Q: What is the target here, and what does the binder look like at the start? The target sequence is: MSDSEIPFRPMLLEEFTPLLGRVFSADCEPKAAEISLVEAYPLRENAYANRPPFMLIFHSSPEVFLVEGVYVLRCANWGPDRIAIAPIMAPANGMPGQYYQAVFS
The starting binder sequence is: RSVYVPVLRDGRLRAYRLHVIRLGSVYFALPLFDEDEDFDPEDVDEIRDRLIEELGLSRDVPHRVFEVRWGGRRWYNFVFIDPRRR

A: The target is a DUF6916 family protein from Sphingorhabdus sp., and the sequence shown may be only one domain of it. The binder is a minibinder of 86 residues. Every structure and every outcome discussed here is computed from predicted models and judged at the interface; nothing is measured in a laboratory.

Q: What does the target's site offer?

A: Mostly strands edged by loops. A greasy patch includes the target's Ile57, Ile88, Pro91 and Tyr99, and the starting binder lays Trp70 across it. Elsewhere the target shows Leu43, Glu45 and Pro53 to the binder's Phe66, acidic Glu68 to His19, and its last residue, Ser105, to Phe28. Each candidate changes the running best, and its substitutions are kept only if it is predicted to do better.

Q: Start with E67V, on the binder's fourth strand. Does it improve complementarity at the interface with the target?

A: No, predicted binding worsens by a wide margin. Glu67 only grazes the target's Leu43 and Arg44, yet with Val67 the model no longer settles on a reliable placement. Losing a negative charge near Arg44 may contribute, but so slight a contact hardly explains so large a drop.

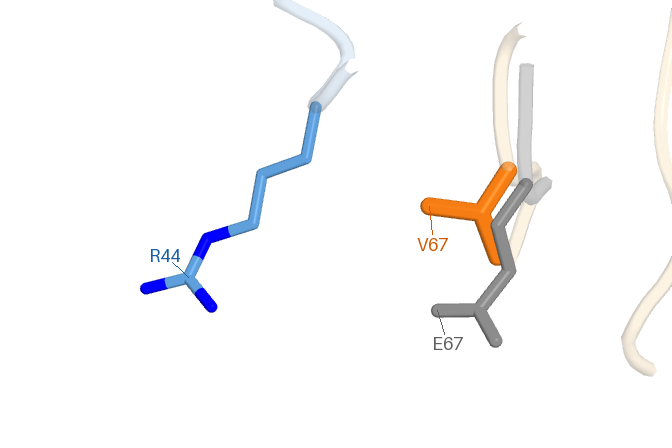
E67V in close-up, with the old side chain gray, the new one orange and the target's Arg44 blue. Each close-up shows one of several predicted models, with close polar atoms joined by dashes; the text goes by what most predictions agree on, which may be fewer bonds.

Q: Next, L30N on strand 3 together with F66M on strand 4. Assuming this candidate were built, would it beat the running best at binding the target?

A: Probably not; it is predicted to fall far short. Leu30 rests on the target's Val103, and Phe66 on Glu45 and Pro53. With both replaced, the predicted pose is no longer dependable. Polar Asn30 is plausibly a poor partner for Val103, though the pair can't show which substitution does the harm.

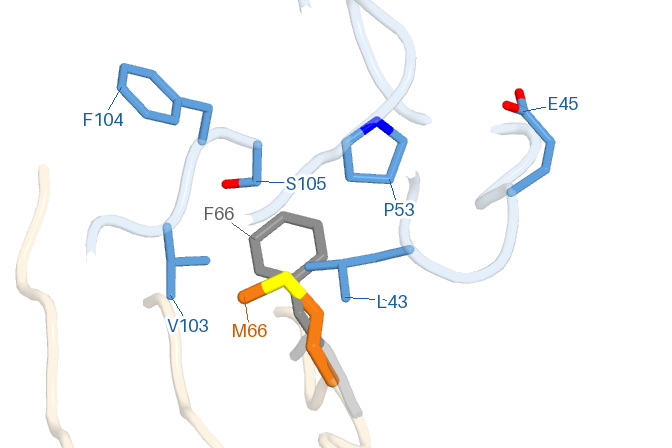
F66M in close-up, with the target's Leu43, Glu45, Pro53, Val103, Phe104 and Ser105.

Q: Now H19Y on strand 2 with F66L on strand 4. Does the pair weaken the interaction between the binder and the target?

A: No, the interaction is predicted to tighten, and both substitutions join the running best. His19 hydrogen-bonds to the target's Glu68; Tyr19 gives that up but lies against both Glu68 and Gly69. Leu66 keeps Glu45 and Pro53 and adds Leu43, a greasy match for a greasy side chain. Nearby, the binder's Arg64 gains a hydrogen bond to Ser105. The two changes arrive together, so neither can claim the gain alone.

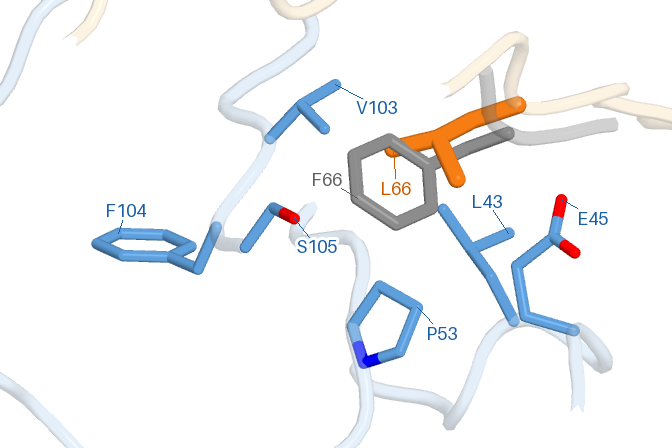
F66L in close-up, with the target's Leu43, Glu45, Pro53, Val103, Phe104 and Ser105.

Q: From there, take S2E on strand 1 with L66M. Does this improve complementarity at the interface with the target?

A: No, binding is predicted to worsen. Ser2 only skims the target's Glu68, and Glu2 sets a second negative charge close to it. Met66 keeps Leu43 and Pro53, loses Glu45 and picks up Val103. Repulsion between the two acids is a likely contributor, but the shared test leaves Met66 under suspicion too.

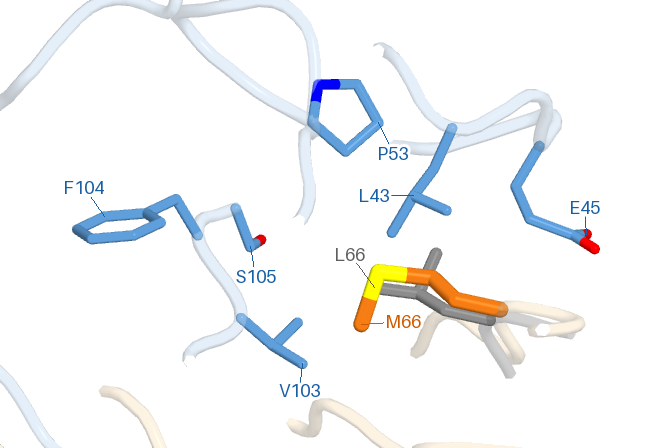
L66M in close-up, with the target's Leu43, Glu45, Pro53, Val103, Phe104 and Ser105.

Q: What about Y19F with R73K, on strands 2 and 5? Assuming it were built, would this candidate beat the running best?

A: Probably not; the prediction has it falling short. Phe19 still lies against the target's Glu68 and Gly69, and Lys73 still covers Met89, just as Tyr19 and Arg73 do. Phe19 lacks tyrosine's polar hydroxyl, but the contacts themselves don't account for the loss.

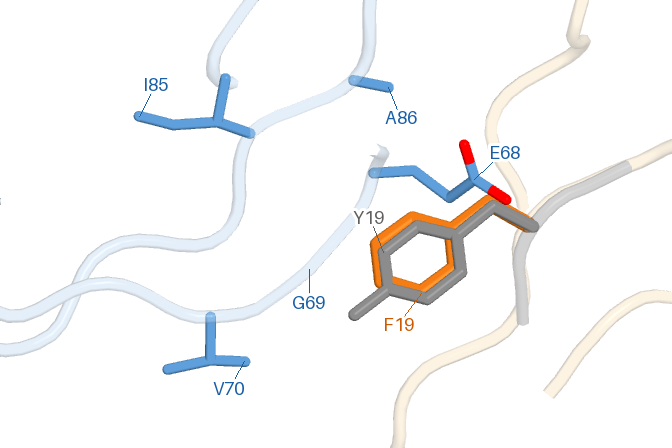
Y19F in close-up, with the target's Glu68, Gly69, Val70, Ile85 and Ala86.

Q: Try L23Y on strand 2 with L66N on strand 4. Does that weaken the interaction between the binder and the target?

A: Yes, it is predicted to weaken it. Leu23 sits on the target's Phe8, and Tyr23 holds no lasting contact. Asn66 likewise loses Leu43, Glu45 and Pro53. The binder's Phe28 and Phe33 gain Val103 and Ile88, without making up the difference. A polar Asn66 probably suits Leu43 and Pro53 badly, though the loss at position 23 may matter as much.

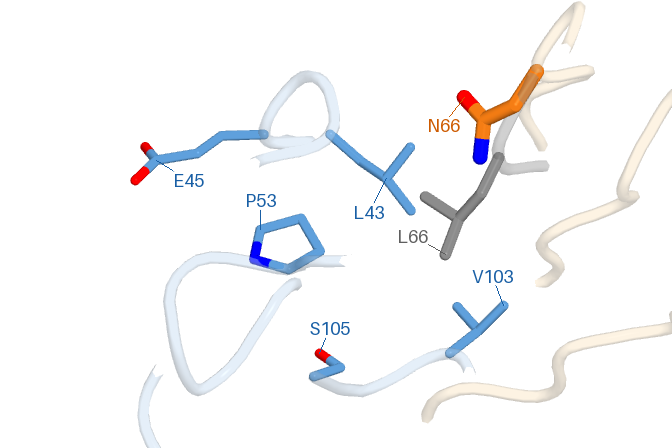
L66N in close-up, with the target's Leu43, Glu45, Pro53, Val103 and Ser105.

Q: Consider F33W, in a loop, with W70M on strand 4. Does the pair improve complementarity at the interface with the target?

A: No, predicted binding worsens greatly, and the model finds no trustworthy placement. Phe33 covers the target's Met89, while Trp70 spans Glu39, Ile57, Ile88, Pro91 and Tyr99. Methionine is smaller than tryptophan and not aromatic, so it may fill that broad patch poorly. F33W could still share the blame.

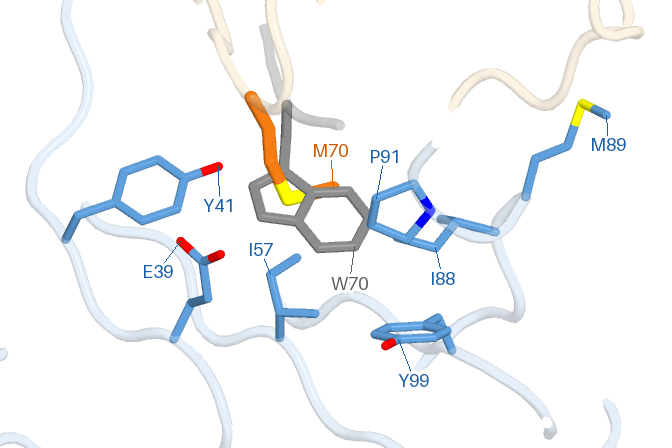
W70M in close-up, with the target's Glu39, Tyr41, Ile57, Ile88, Met89, Pro91 and Tyr99.

Q: Back to position 67, now with E67P alone. Assuming it were built, would it beat the running best at binding the target?

A: Probably not; it is predicted to fall far short. Glu67 makes only a glancing contact with the target's Leu43, yet Pro67 leaves the pose uncertain. Like valine, proline removes the negative charge here. The old contact is again too small to explain the size of the drop.

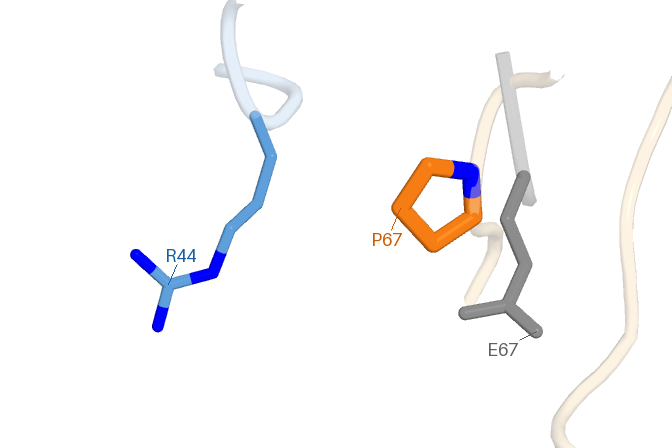
E67P in close-up, with the target's Arg44.

Q: And E67F alone, at the same place? Does it weaken the interaction between the binder and the target?

A: Yes, it is predicted to weaken it, though less drastically than valine or proline did. Phe67 grazes the target's Leu43 and Arg44, so its large aromatic ring finds no real surface to cover. That, with the lost charge, may be why the swap doesn't pay.

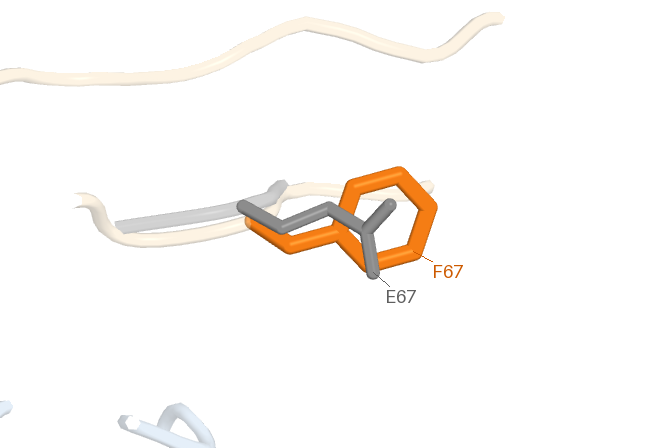
E67F in close-up, with no target residue near enough to be drawn.

Q: Now L66F with R73E, on strands 4 and 5. Does this candidate improve complementarity at the interface with the target?

A: No, predicted binding worsens by a wide margin, and the pose becomes unreliable. Leu66 touches the target's Leu43, Glu45 and Pro53, and Arg73 covers Met89. Phe66 is the starting residue, which does reach the target in the starting design, while Glu73 reverses a charge. Neither is tested alone, so the cause stays open.

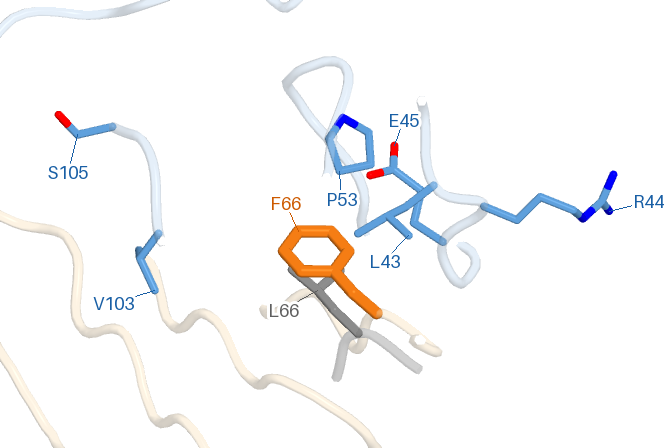
L66F in close-up, with the target's Leu43, Arg44, Glu45, Pro53, Val103 and Ser105.

Q: Take P31N on strand 3 with G71I in a loop. Assuming it were built, would it beat the running best?

A: Probably not; it is predicted to fall far short, although contacts are gained. Pro31 lightly touches the target's Pro87 and Gln101, and Asn31 makes a hydrogen bond to Gln101 through its own backbone. Gly71 brushes Pro91, and Ile71 covers it more fully. The contacts don't explain the failure; they do warn that more touching need not mean better predicted binding.

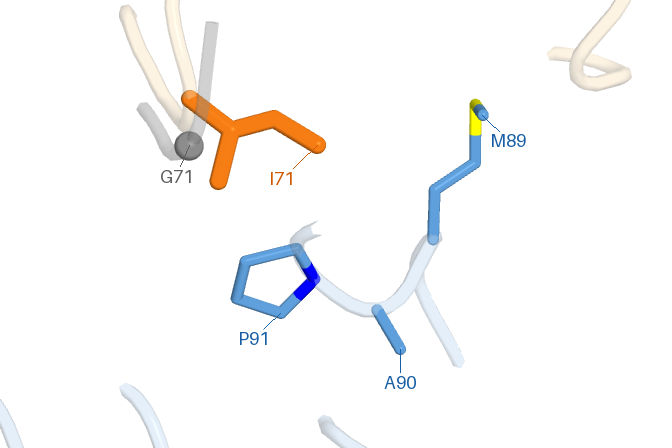
G71I in close-up, with the target's Met89, Ala90 and Pro91.

Q: What of L66I with R73V? Does the pair weaken the interaction between the binder and the target?

A: Yes, a weaker interaction is predicted. Val73 still covers the target's Met89, but Ile66 loses the steady contact Leu66 has with Leu43, Glu45 and Pro53. The binder's Arg64 also loses its hydrogen bond to Ser105, while Phe28 gains Val103 and Phe104. Isoleucine is as greasy as leucine, so polarity is unlikely to be the problem; the differently branched side chain may simply fit less well.

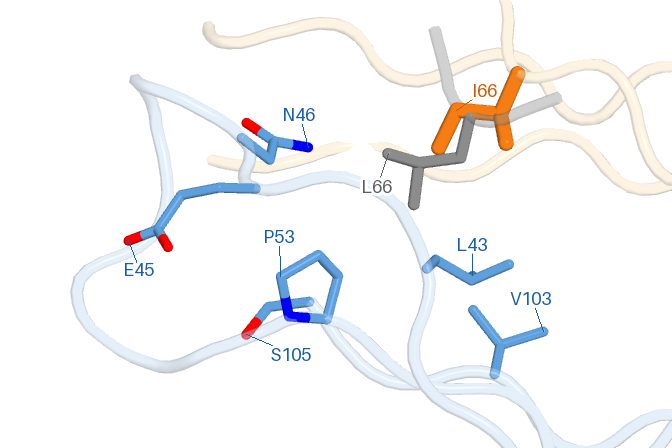
L66I in close-up, with the target's Leu43, Glu45, Asn46, Pro53, Val103 and Ser105.

Q: Next, S2A on strand 1 with L23F on strand 2. Does it improve complementarity at the interface with the target?

A: No, binding is predicted to worsen. Ala2 gives up a faint touch on the target's Glu68. Phe23 keeps Phe8 and adds Ala84, and the binder's Phe28 gains Val103. On contacts alone this looks favorable, so they don't explain the result.

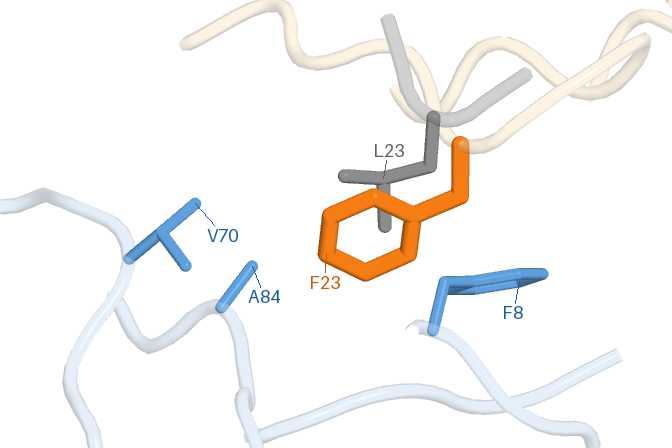
L23F in close-up, with the target's Phe8, Val70 and Ala84.

Q: Then F28Y alone, on strand 3. Assuming it were built, would it beat the running best at binding the target?

A: Most likely, yes, the prediction says, and Tyr28 joins the running best. Phe28 merely skims the target's Val103 and Ser105. Tyr28 lies firmly against Ser105 and its side chain hydrogen-bonds to that residue's backbone. The added hydroxyl probably matters, since phenylalanine has no polar group to offer. Here a single substitution accounts for the gain.

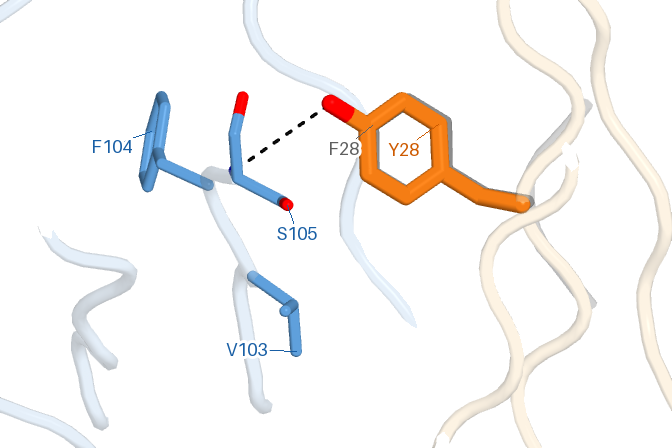
F28Y in close-up, with the target's Val103, Phe104 and Ser105.

Q: Now F33M with W70Y. Does this candidate weaken the interaction between the binder and the target?

A: Yes, it is predicted to weaken it. Met33 keeps the target's Ile88 but loses Met89. Tyr70 still reaches Glu39, Ile57, Ile88, Pro91 and Tyr99. Tyrosine is aromatic but smaller than tryptophan, so it may cover them less completely; the change at 33 may also contribute.

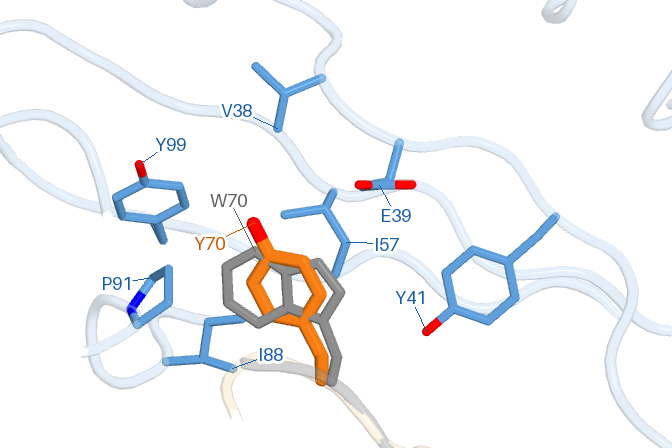
W70Y in close-up, with the target's Val38, Glu39, Tyr41, Ile57, Ile88, Pro91 and Tyr99.

Q: And W70V with R73E? Does this improve complementarity at the interface with the target?

A: No, predicted binding worsens greatly, with no pose to rely on. The pair removes Trp70 from its greasy patch and Arg73 from the target's Met89. Valine is far smaller than tryptophan and probably leaves much of the patch uncovered, but the charge reversal at 73 is tested alongside it.

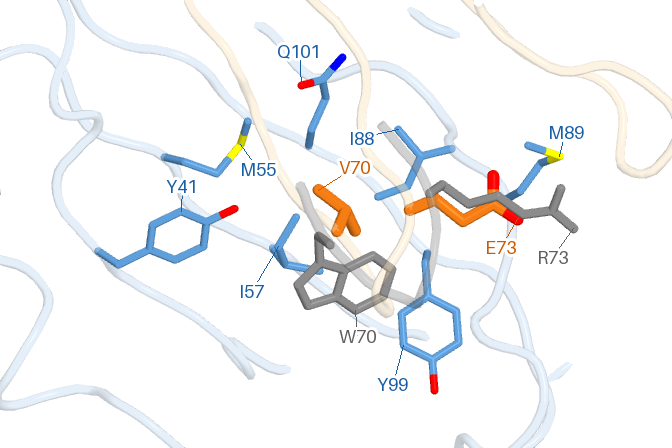
W70V and R73E laid onto the earlier design's pose, with the target's Tyr41, Met55, Ile57, Ile88, Met89, Tyr99 and Gln101.

Q: Try D38E, in a loop, with R73Y on strand 5. Assuming it were built, would it beat the running best?

A: Most likely, yes, by the prediction, and both substitutions are carried forward. Position 38 has no steady contact with the target before or after. Tyr73 keeps Arg73's place on Met89, and its side chain adds a hydrogen bond to the backbone of Ala90. Tyrosine's mix of aromatic ring and polar hydroxyl seems to suit this spot, though D38E is not ruled out as a contributor.

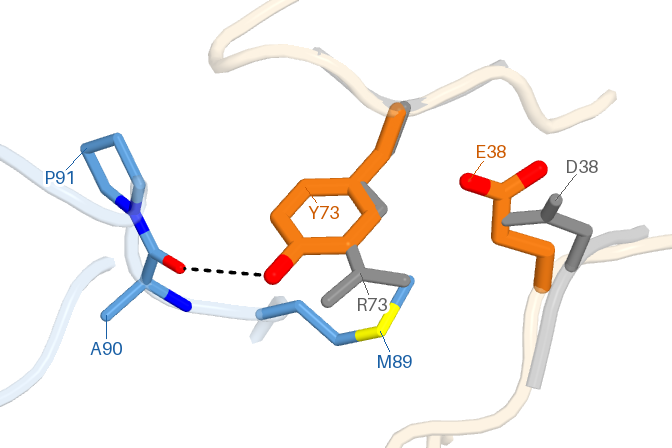
R73Y and D38E in close-up, with the target's Met89, Ala90 and Pro91.

Q: From that running best, R69Q with Y73S, on strands 4 and 5. Does the pair weaken the interaction between the binder and the target?

A: Yes, it is predicted to weaken it severely. Gln69 grazes the target's Tyr41 just as Arg69 does. Ser73 scarcely reaches Met89 and loses the hydrogen bond to Ala90. Serine is probably too small to cover Met89, but R69Q can't be cleared.

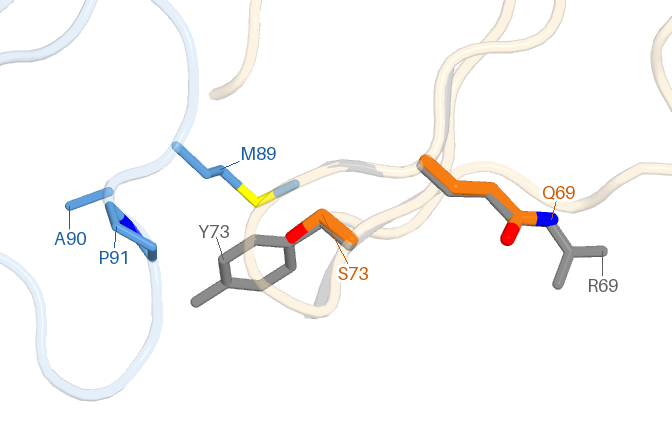
Y73S and R69Q in close-up, with the target's Met89, Ala90 and Pro91.

Q: And R64I with V65Y, side by side on strand 4? Does this improve complementarity at the interface with the target?

A: No, predicted binding worsens by a wide margin. Arg64 lies against the target's Pro53 and hydrogen-bonds to Ser105; Ile64 does neither. Position 65 has no steady contact in either form. Tyr28 also loses its hydrogen bond to Ser105, and Leu66 loses Leu43. Isoleucine can't replace arginine's polar contact, which may be part of the cause, but V65Y is not separated from it.

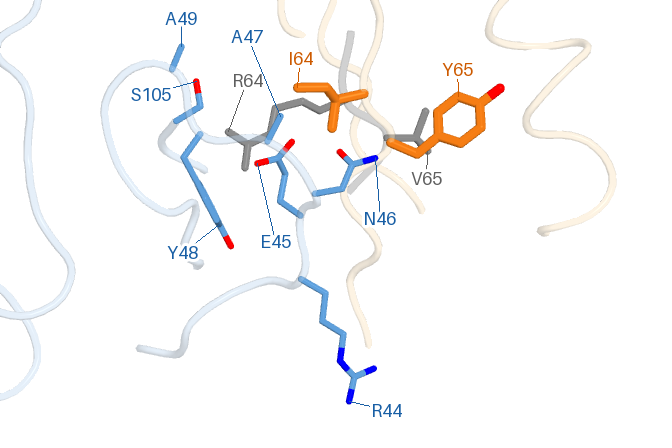
R64I and V65Y in close-up, with the target's Arg44, Glu45, Asn46, Ala47, Tyr48, Ala49 and Ser105.

Q: So which design ends up as the overall best?

A: The candidate carrying H19Y, F28Y, D38E, F66L and R73Y together. It is predicted to be far better than the start, with a confident modelled interface. Its sequence is: RSVYVPVLRDGRLRAYRLYVIRLGSVYYALPLFDEDEEFDPEDVDEIRDRLIEELGLSRDVPHRVLEVRWGGYRWYNFVFIDPRRR

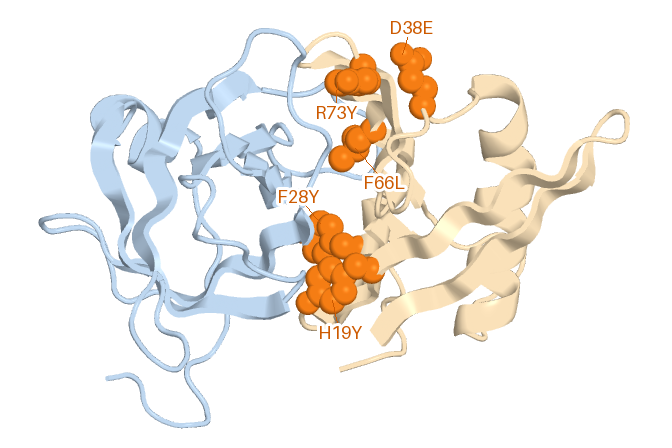
The whole final complex, target pale blue and binder pale orange, with side chains that differ from the start as orange spheres.

Q: What, then, does this target want from a binder?

A: The predictions favor a large aromatic at position 70, over the target's Ile57, Ile88, Pro91 and Tyr99: Trp70 outdoes methionine, tyrosine and valine, though each is tested with a partner. At 66, beside Leu43 and Pro53, leucine is favored; methionine, asparagine, isoleucine and a return to phenylalanine all sit in losing pairs. Tyrosine suits the edges. The case is clearest at 28, where it is tested alone and bonds to Ser105. It is likely at 73, over Met89 and Ala90, and more tentative at 19, by Glu68.

Keeping Arg64 for Pro53 and Ser105, Leu30 for Val103, Leu23 for Phe8 and Phe33 for Ile88 and Met89 also looks wise, though those tests are all paired. Near the acidic Glu68, a positive charge makes sense, as in the final design's salt bridge from Arg17, and another acid is best avoided. Glu67 is best left alone: all its replacements, each tested singly, lose, for reasons the contacts don't settle. Finally, added contacts are no guarantee, as P31N with G71I shows.